# Side-chain substitutions in a minibinder against FliT

The starting design is a 65-residue minibinder with two helices, set against a largely helical surface of the flagellar protein FliT from a Verrucomicrobiales bacterium. All structures and binding effects described here are computed, and none is measured.

Target sequence: MKPPVEESHQDHLSSLQEWQRLTNAETLAIEAGHWDELAQLHTAKGDLKSQMECQDFSSVDPKWKTEIVAGEERNRDLLQEKLDDLQLRLNEGTRSINNIQRVHRAYGHQPLHERQTTPIWHQVT

Starting binder: QPLSPEERYAENRRYRREASEIARLMIPRADTDMVFIPRLSGDDDEGVLRYLLSLLRFLLRARRQ

Structure prediction before any mutation:
């Protein structure tokens, strides 16, 4: 049964509002480092995307498009900042570990070529 | 209070696990952004196109060989 026009507009607005609610929840999860919660929110947004693929948003206020894009870009930038910070911490921690191991191995010096391992940032980045 | 070598190893393992988890979460997000956002916007949206180009550059940087 086809709903009245007013209900149809409400369905479109409800989907956009829920998308923004989920995006805002993702921002909070990223800032707090709650990665399991972020994974659940990704799943919920995937489900919502499937529902929205059957809808026509051509008549929706362009500001919704702008806000949705801005929210996605902000969350990606926040994730990249978290990754960059973790890589910086790993780089400094690995240097500290290597310095300690070099001092502890002063008794039996090993040839340099046999100690080469690939650090994680050389493999991942 | 300085960390022991064993404590520093454990801390580094934790950071590596967290970084891996974040990286895994970014892959499905990129798929959604490259397909869903342009369909949602319709035609004539320079903002969406700029966003998609930014996302593509990010993915290419994250793949570094």
């Amino acid at each position: 049964m086809k709903p009245p026009v007013e209900e149809s507009h409400q369905d479109h607005l409800s989907s956009l509002q829920e998308w923004q609610r989920l995006t805002n929840a993702e921002t909070l999860a990223i800032e707090a480092g709650h990665w399991d919660e972020l994974a659940q929110l990704h799943t919920a947004k995937g489900d919502l995307k499937s529902q929205m693929e059957c809808q026509d948003f051509s008549s929706v206020d362009p500001k919704w498009k702008t806000e949705i894009v801005a929210g996605e870009e902000r969350n990606r930038d926040l994730l990249q900042e978290k990754l960059d910070d973790l890589q910086l911490r790993l780089n400094e921690g690995t240097r500290s570990i290597n310095n300690i191991q070099r001092v502890h191995r002063a008794y039996g010096h090993q040839p340099l070529h046999e100690r080469q391992t690939t650090p994680i940032w050389h493999q991942v980045t | 209070q300085p960390l022991s070598p064993e404590e520093r190893y454990a801390e580094n393992r934790r950071y590596r696990r967290e970084a891996s988890e974040i990286a895994r979460l970014m892959i499905p997000r990129a798929d959604t952004d490259m397909v869903f956002i342009p369909r949602l916007s319709g035609d004539d949206d320079e903002g969406v196109l700029r966003y998609l180009l930014s996302l593509l550059r990010f993915l290419l940087r994250a793949r570094r060989q």

The binder's first helix supplies most of the interface. Its Y15, E18 and I22 lie along the target's W35, L83, L86 and L90, while its F36 and L40 reach the target's W19, M52, F57 and I68. From the second helix, Y51, S54 and F58 meet the target's E73, R76 and Q80. Each mutant carries substitutions in the binder and is compared with its parent, the best design so far.

## 1. R39I and Y51W

In the modelled complex, the R39I/Y51W mutant binds less favorably than the parent. Binder R39 only grazes target M52 and E53, while binder Y51 rests on target E73. The mutant has no reliable pose, so the cause is unclear, and the starting design remains the parent.

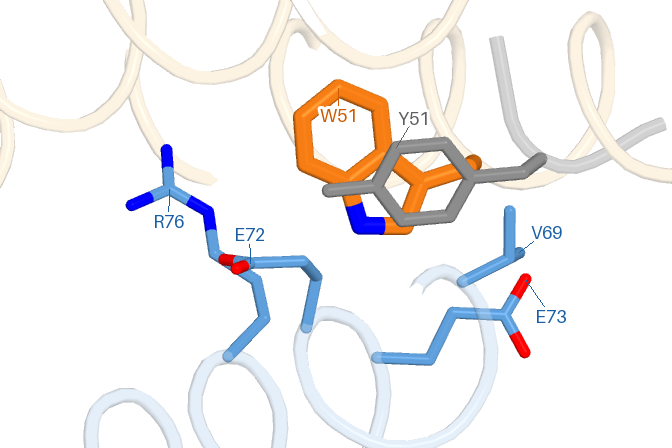
Y51W near target V69, E72, E73 and R76, with the old side chain gray, the new one orange and target residues blue. Dashes in these pictures mark polar contacts in a single prediction; a bond that most other predictions lack is treated as absent in the text.

## 2. R16K, E21A and Q65H

Against the parent, R16K/E21A/Q65H loses on predicted affinity. Lysine shortens a side chain lying on target L90, and alanine gives up most of one lying on target W35, though it also removes a charge unfavorably close to target D36. Binder Q65, in a loop, is peripheral. Lost packing may be responsible, but the mutant cannot be placed with confidence.

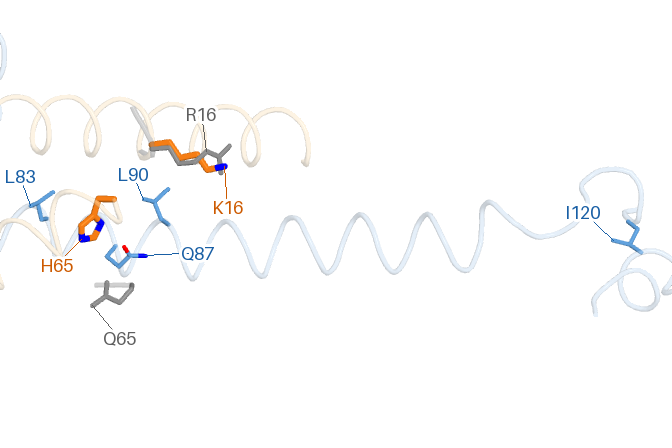
R16K and Q65H with target L83, Q87, L90 and I120.

## 3. E18I and S54D

For E18I with S54D, the prediction is far worse. Binder E18 hydrogen-bonds to target W35, which an isoleucine side chain cannot do. Aspartate might in principle replace the bond from binder S54 to target R76, but no dependable pose emerges to show this.

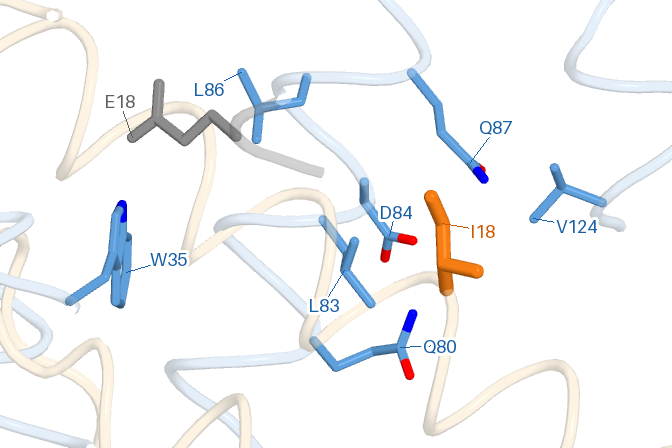
E18I, laid onto the parent's pose, with target W35, L83 and L86.

## 4. N12R and E21A

The N12R/E21A mutant is computed to bind far less favorably than the parent. Binder N12 hydrogen-bonds to target T94 and touches L90 and G93, and arginine is much longer. E21A again trims the side chain against target W35. With the pose uncertain, neither substitution can be singled out.

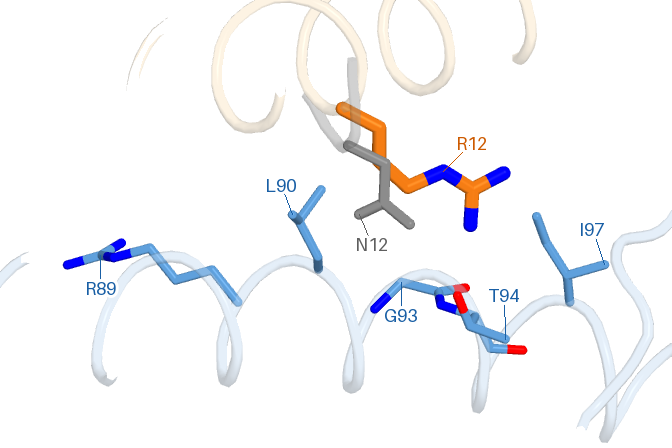
N12R with target L90, G93 and T94.

## 5. E21R and F36M

E21R/F36M wins on predicted affinity and becomes the parent. Binder R21 still lies against target W35, but a salt bridge to target D36 replaces the like-charge pairing. The flexible M36 keeps the phenylalanine's contacts with target W19, K49 and M52. Binder R29 also gains a hydrogen bond to target H42. Charge reversal is the most evident explanation, although it is not tested alone.

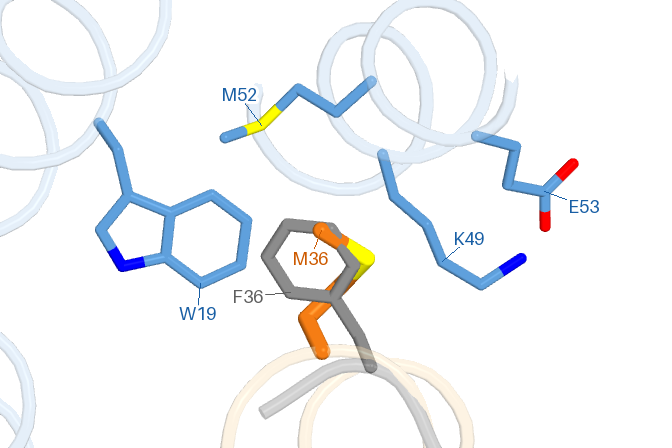
F36M with target W19, K49, M52 and E53.

## 6. N12W and L25F

N12W with L25F gives a far worse prediction. Large rings replace the asparagine bonded to target T94 and the leucine fitted against target W35, L38 and A39. Crowding is plausible, but there is no trustworthy pose to confirm it.

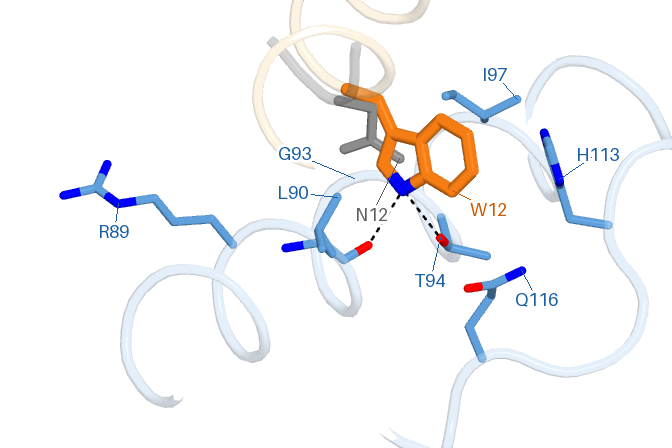
N12W with target L90, G93, T94 and I97.

## 7. Y15F, R39F and L40M

Modelled with the target, Y15F/R39F/L40M binds far less favorably than the parent. It removes the hydroxyl from the ring on target L86, R89 and L90, and the charge beside target E53. It also replaces a branched leucine seated among target L16, W19, M52, F57 and I68. The pose is unresolved, leaving their separate effects unknown.

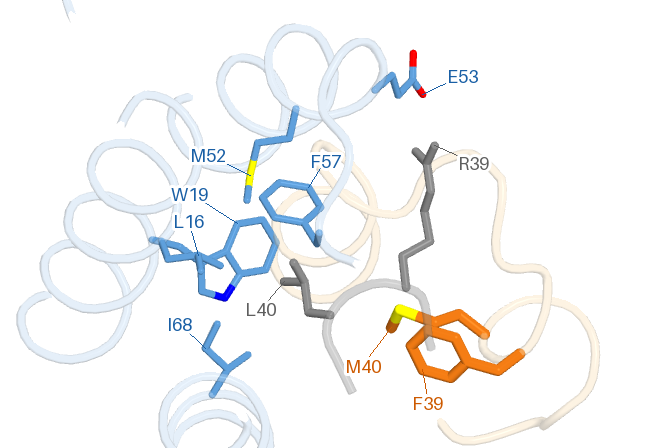
L40M and R39F, laid onto the parent's pose, with target W19, M52, E53 and F57.

## 8. Y15L and R39A

Against the parent, Y15L/R39A loses heavily on predicted affinity. Both side chains shrink, which may leave less surface against target L86, R89 and L90 at one site and target E53 at the other. Again the mutant finds no convincing placement.

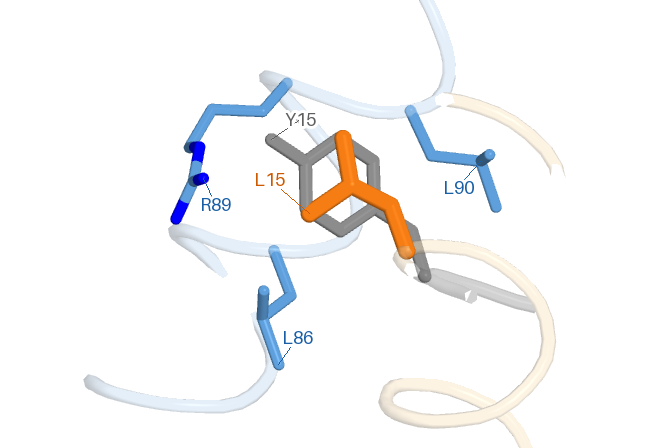
Y15L with target L86, R89 and L90.

## 9. S41A and Y51W

For S41A with Y51W, the prediction is essentially unchanged. Like the serine, binder A41 only brushes target K65 and V69. Binder W51 keeps the tyrosine's contact with target R76 but leaves E72 and E73. Elsewhere, binder A19 gains contact with target L86, and binder R29 loses its bond to target H42. These changes may offset one another, and the parent is retained.

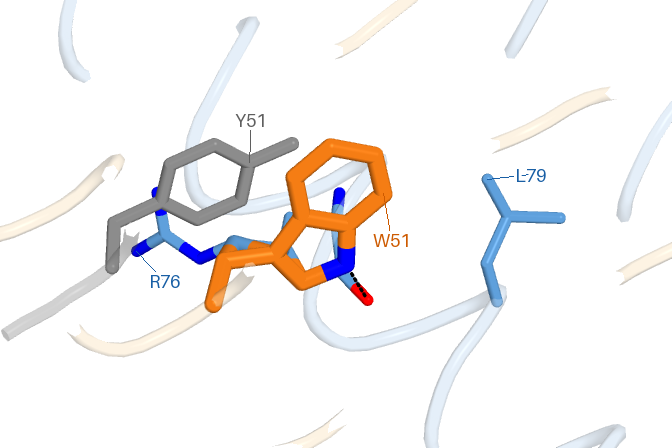
Y51W with target R76 and L79, the old binder laid onto the new pose.

## 10. N12R, T32R and D33N

In the computed complex, N12R/T32R/D33N binds far more favorably than the parent and replaces it. Binder N33 hydrogen-bonds to target E72, where aspartate set one acid against another. Binder R32 adds target K45 to the threonine's contacts with W19 and K49. Binder R12 trades the bond to target T94 for one to the backbone of target L90.

Relief of repulsion probably contributes, though the credit is shared. N12R also appears in mutant 4, so its effect there may reflect E21A or the different parent.

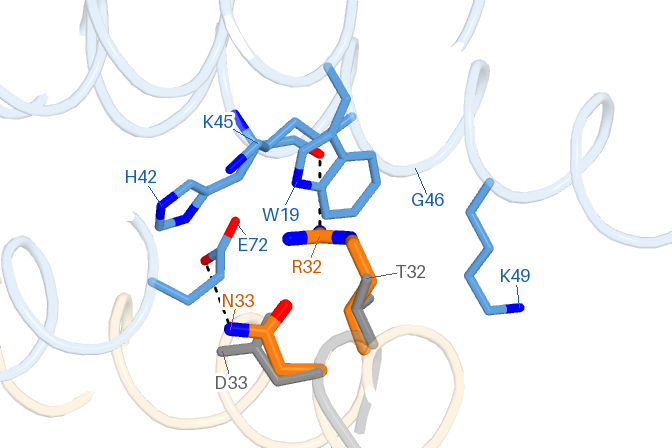
T32R and D33N with target W19, K45, K49 and E72.

## 11. R29K and R39Y

R29K/R39Y loses to the parent by a wide margin in predicted affinity. Binder R29 forms salt bridges with target E26 and E72, while binder R39 bonds to the target backbone at M52, E53 and Q55. Neither lysine nor tyrosine offers arginine's spread of hydrogen-bond donors, a possible cause that the uncertain pose cannot confirm.

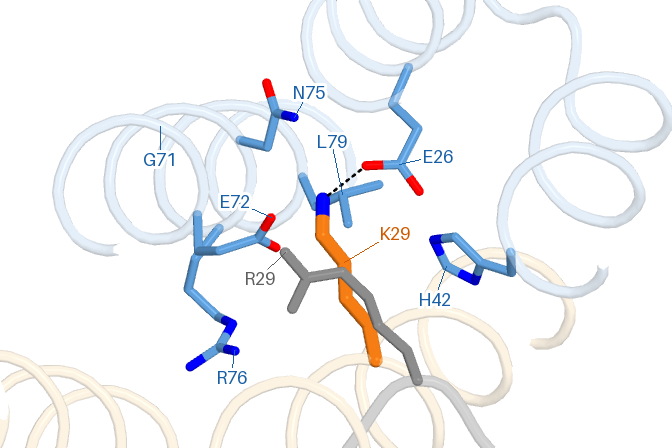
R29K with target E26, H42, E72 and N75.

## 12. E18D and L40N

The forecast for E18D with L40N is far worse. Aspartate keeps the charge but may be too short to bond to target W35. Asparagine puts a polar group where leucine meets the nonpolar target residues M52, F57 and I68. No firm pose is obtained.

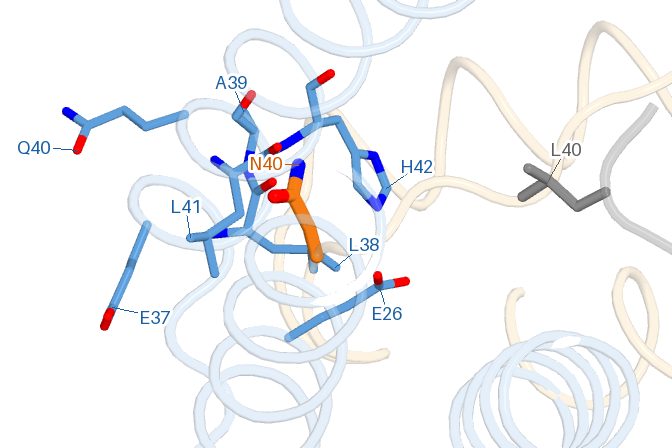
L40N, laid onto the parent's pose, with target L38, A39, L41 and H42.

## 13. G47E and Y51W

The G47E/Y51W mutant is expected to bind far less favorably than the parent, and its placement is unreliable. Binder G47 lies just within reach of target E73, so glutamate could introduce repulsion. Tryptophan replaces the tyrosine on target E72, E73 and R76. Its tolerance in mutant 9 casts suspicion on G47E, although the parent differs.

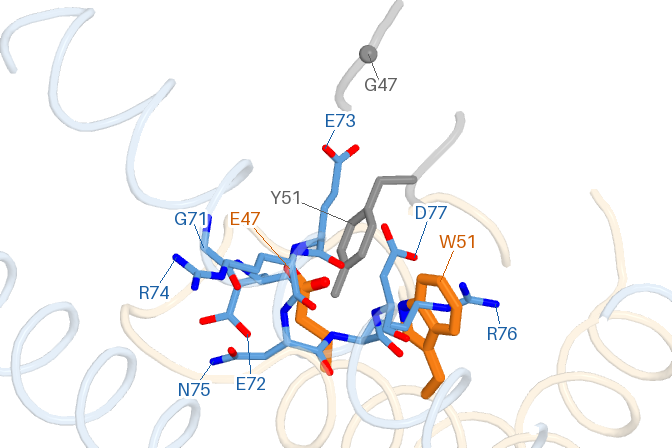
Y51W and G47E, laid onto the parent's pose, with target E72, E73 and R76.

## 14. L40Q and L55R

Against the parent, L40Q/L55R loses substantially on computed affinity. Glutamine again makes position 40 polar beside target M52, F57 and I68, and binder R55 may bring like charge near target R76, which the leucine scarcely reaches. Both explanations are tentative without a credible pose.

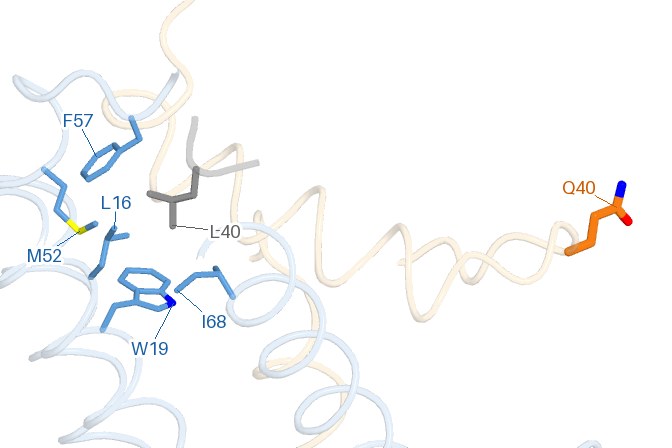
L40Q, laid onto the parent's pose, with target W19, M52, F57 and I68.

## 15. L25M and S54M

L25M with S54M is predicted to be far worse. Binder L25 fits against target W35, L38 and A39, and binder S54 makes only marginal contact with target R76. The mutant has no well-defined pose, and the parent's contacts do not explain so large a loss.

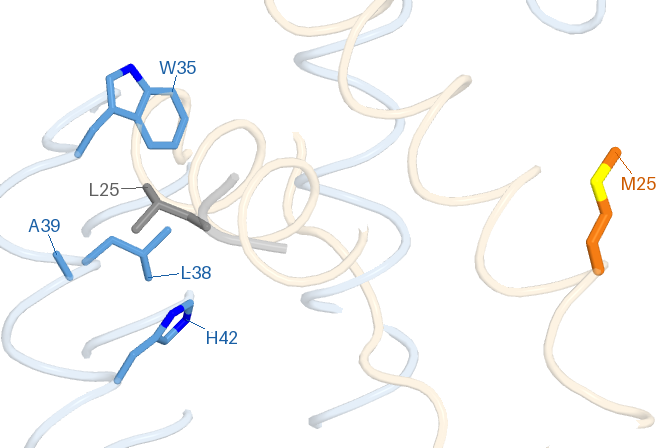
L25M, laid onto the parent's pose, with target W35, L38, A39 and H42.

## 16. R32L and V35D

In the modelled complex, R32L/V35D binds more favorably than the parent and is carried forward. Binder L32 keeps the contacts with target W19, K45 and K49 and adds H42, without placing positive charge among the lysines. Binder D35 turns simple contact with target K49 into a salt bridge. Together they appear to suit this basic patch, even though binder R29 loses its salt bridge to target E72.

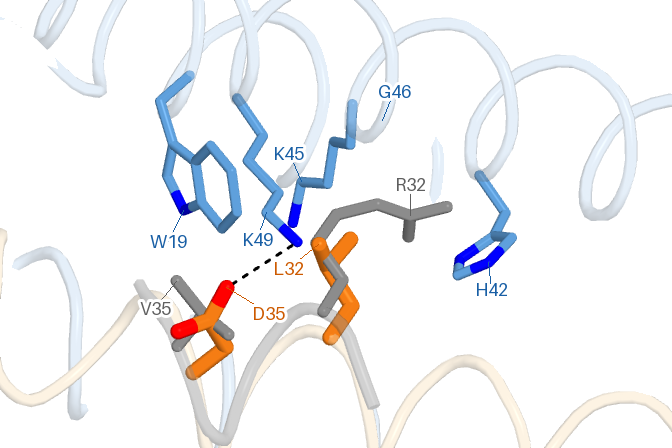
R32L and V35D with target W19, H42, K45 and K49.

## 17. L32R and R39I

L32R/R39I loses heavily to the parent on predicted affinity, and the pose shifts. The restored R32 forms salt bridges with target E26 and E72, but sits close to the like-charged K45 and leaves H42 and K49. Binder I39 packs against target M52, E53 and F57, more closely than the arginine does, while binder L40 loses target W19. The added contacts apparently do not compensate for the rearrangement.

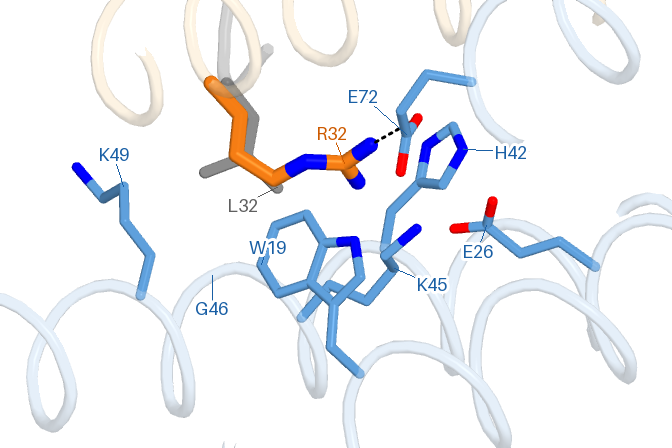
L32R with target W19, E26, K45 and E72.

## 18. S41L and Q65L

For S41L with Q65L, the prediction is worse. Binder L41 reaches target V69 but forfeits the serine's hydrogen bond to the backbone of target K65, and neighboring binder L40 loses target W19 and M52. Binder position 65 has no lasting contact either way, so the disturbance around position 41 is the likelier cause.

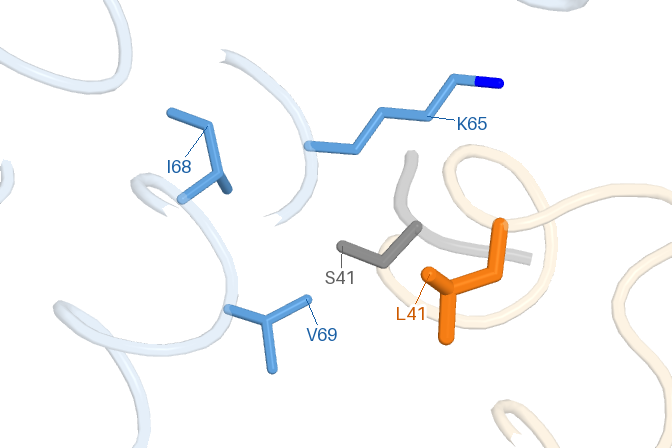
S41L with target K65, I68 and V69.

## 19. P28D and Y51W

The P28D/Y51W mutant is computed to bind far less favorably than the parent. Binder P28 rests on target H42, whereas aspartate finds no stable partner. Binder W51 keeps target V69, E72 and E73 but loses R76, and binder M36 and L40 also shed contacts. Removing proline may alter the local backbone, though its effect cannot be separated from the tryptophan's.

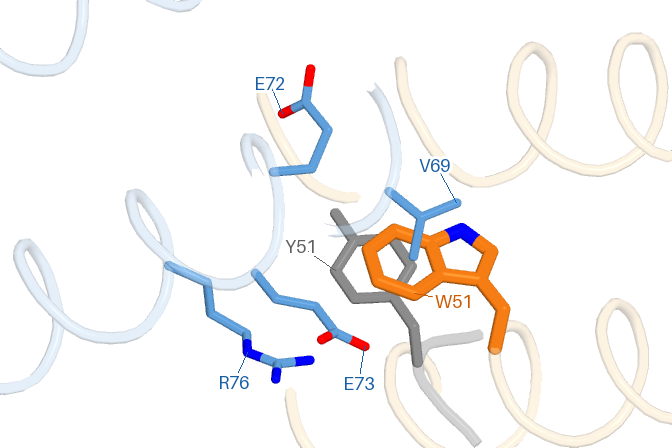
Y51W with target V69, E72, E73 and R76.

## The resulting design and what FliT favors

Mutant 16 is the best design overall, with a confidently modelled interface and far better predicted binding than the start. It carries N12R, E21R, T32L, D33N, V35D and F36M.

Final binder: QPLSPEERYAERRRYRREASRIARLMIPRADLNMDMIPRLSGDDDEGVLRYLLSLLRFLLRARRQ

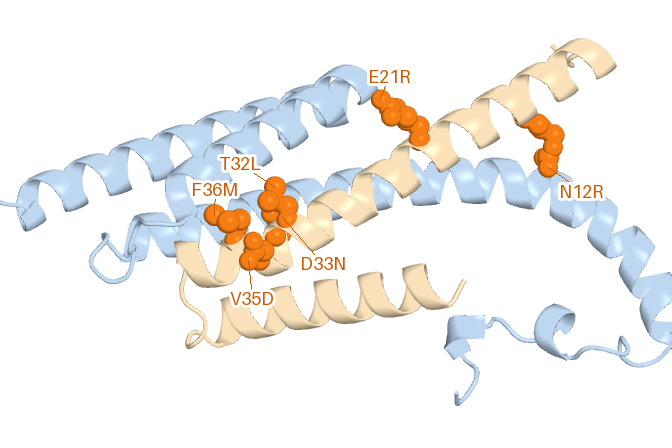
The final complex, with the target pale blue, the binder pale orange and side chains that differ from the start as orange spheres.

The predictions favor matching local charge along the binder's first helix: arginine at 21 for target D36, a neutral amide at 33 for target E72, and aspartate at 35 for target K49. They also favor nonpolar L32, M36 and L40 around target W19, with L40 extending to target M52, F57 and I68.

The rest of the interface is carried largely by binder R12 and Y15 at target L90, E18, I22 and L25 at target W35, P28 and R29 at target H42, and Y51 at target R76. Keeping R39 and the small S41 is also the safer choice.

Because substitutions come in groups, these preferences are inferences. The predictions argue against like charges facing the target's D36, K45, E72 or E73, polar residues at binder position 40, shortening binder E18 or replacing it with a nonpolar residue, and adding bulk at binder positions 25 and 41.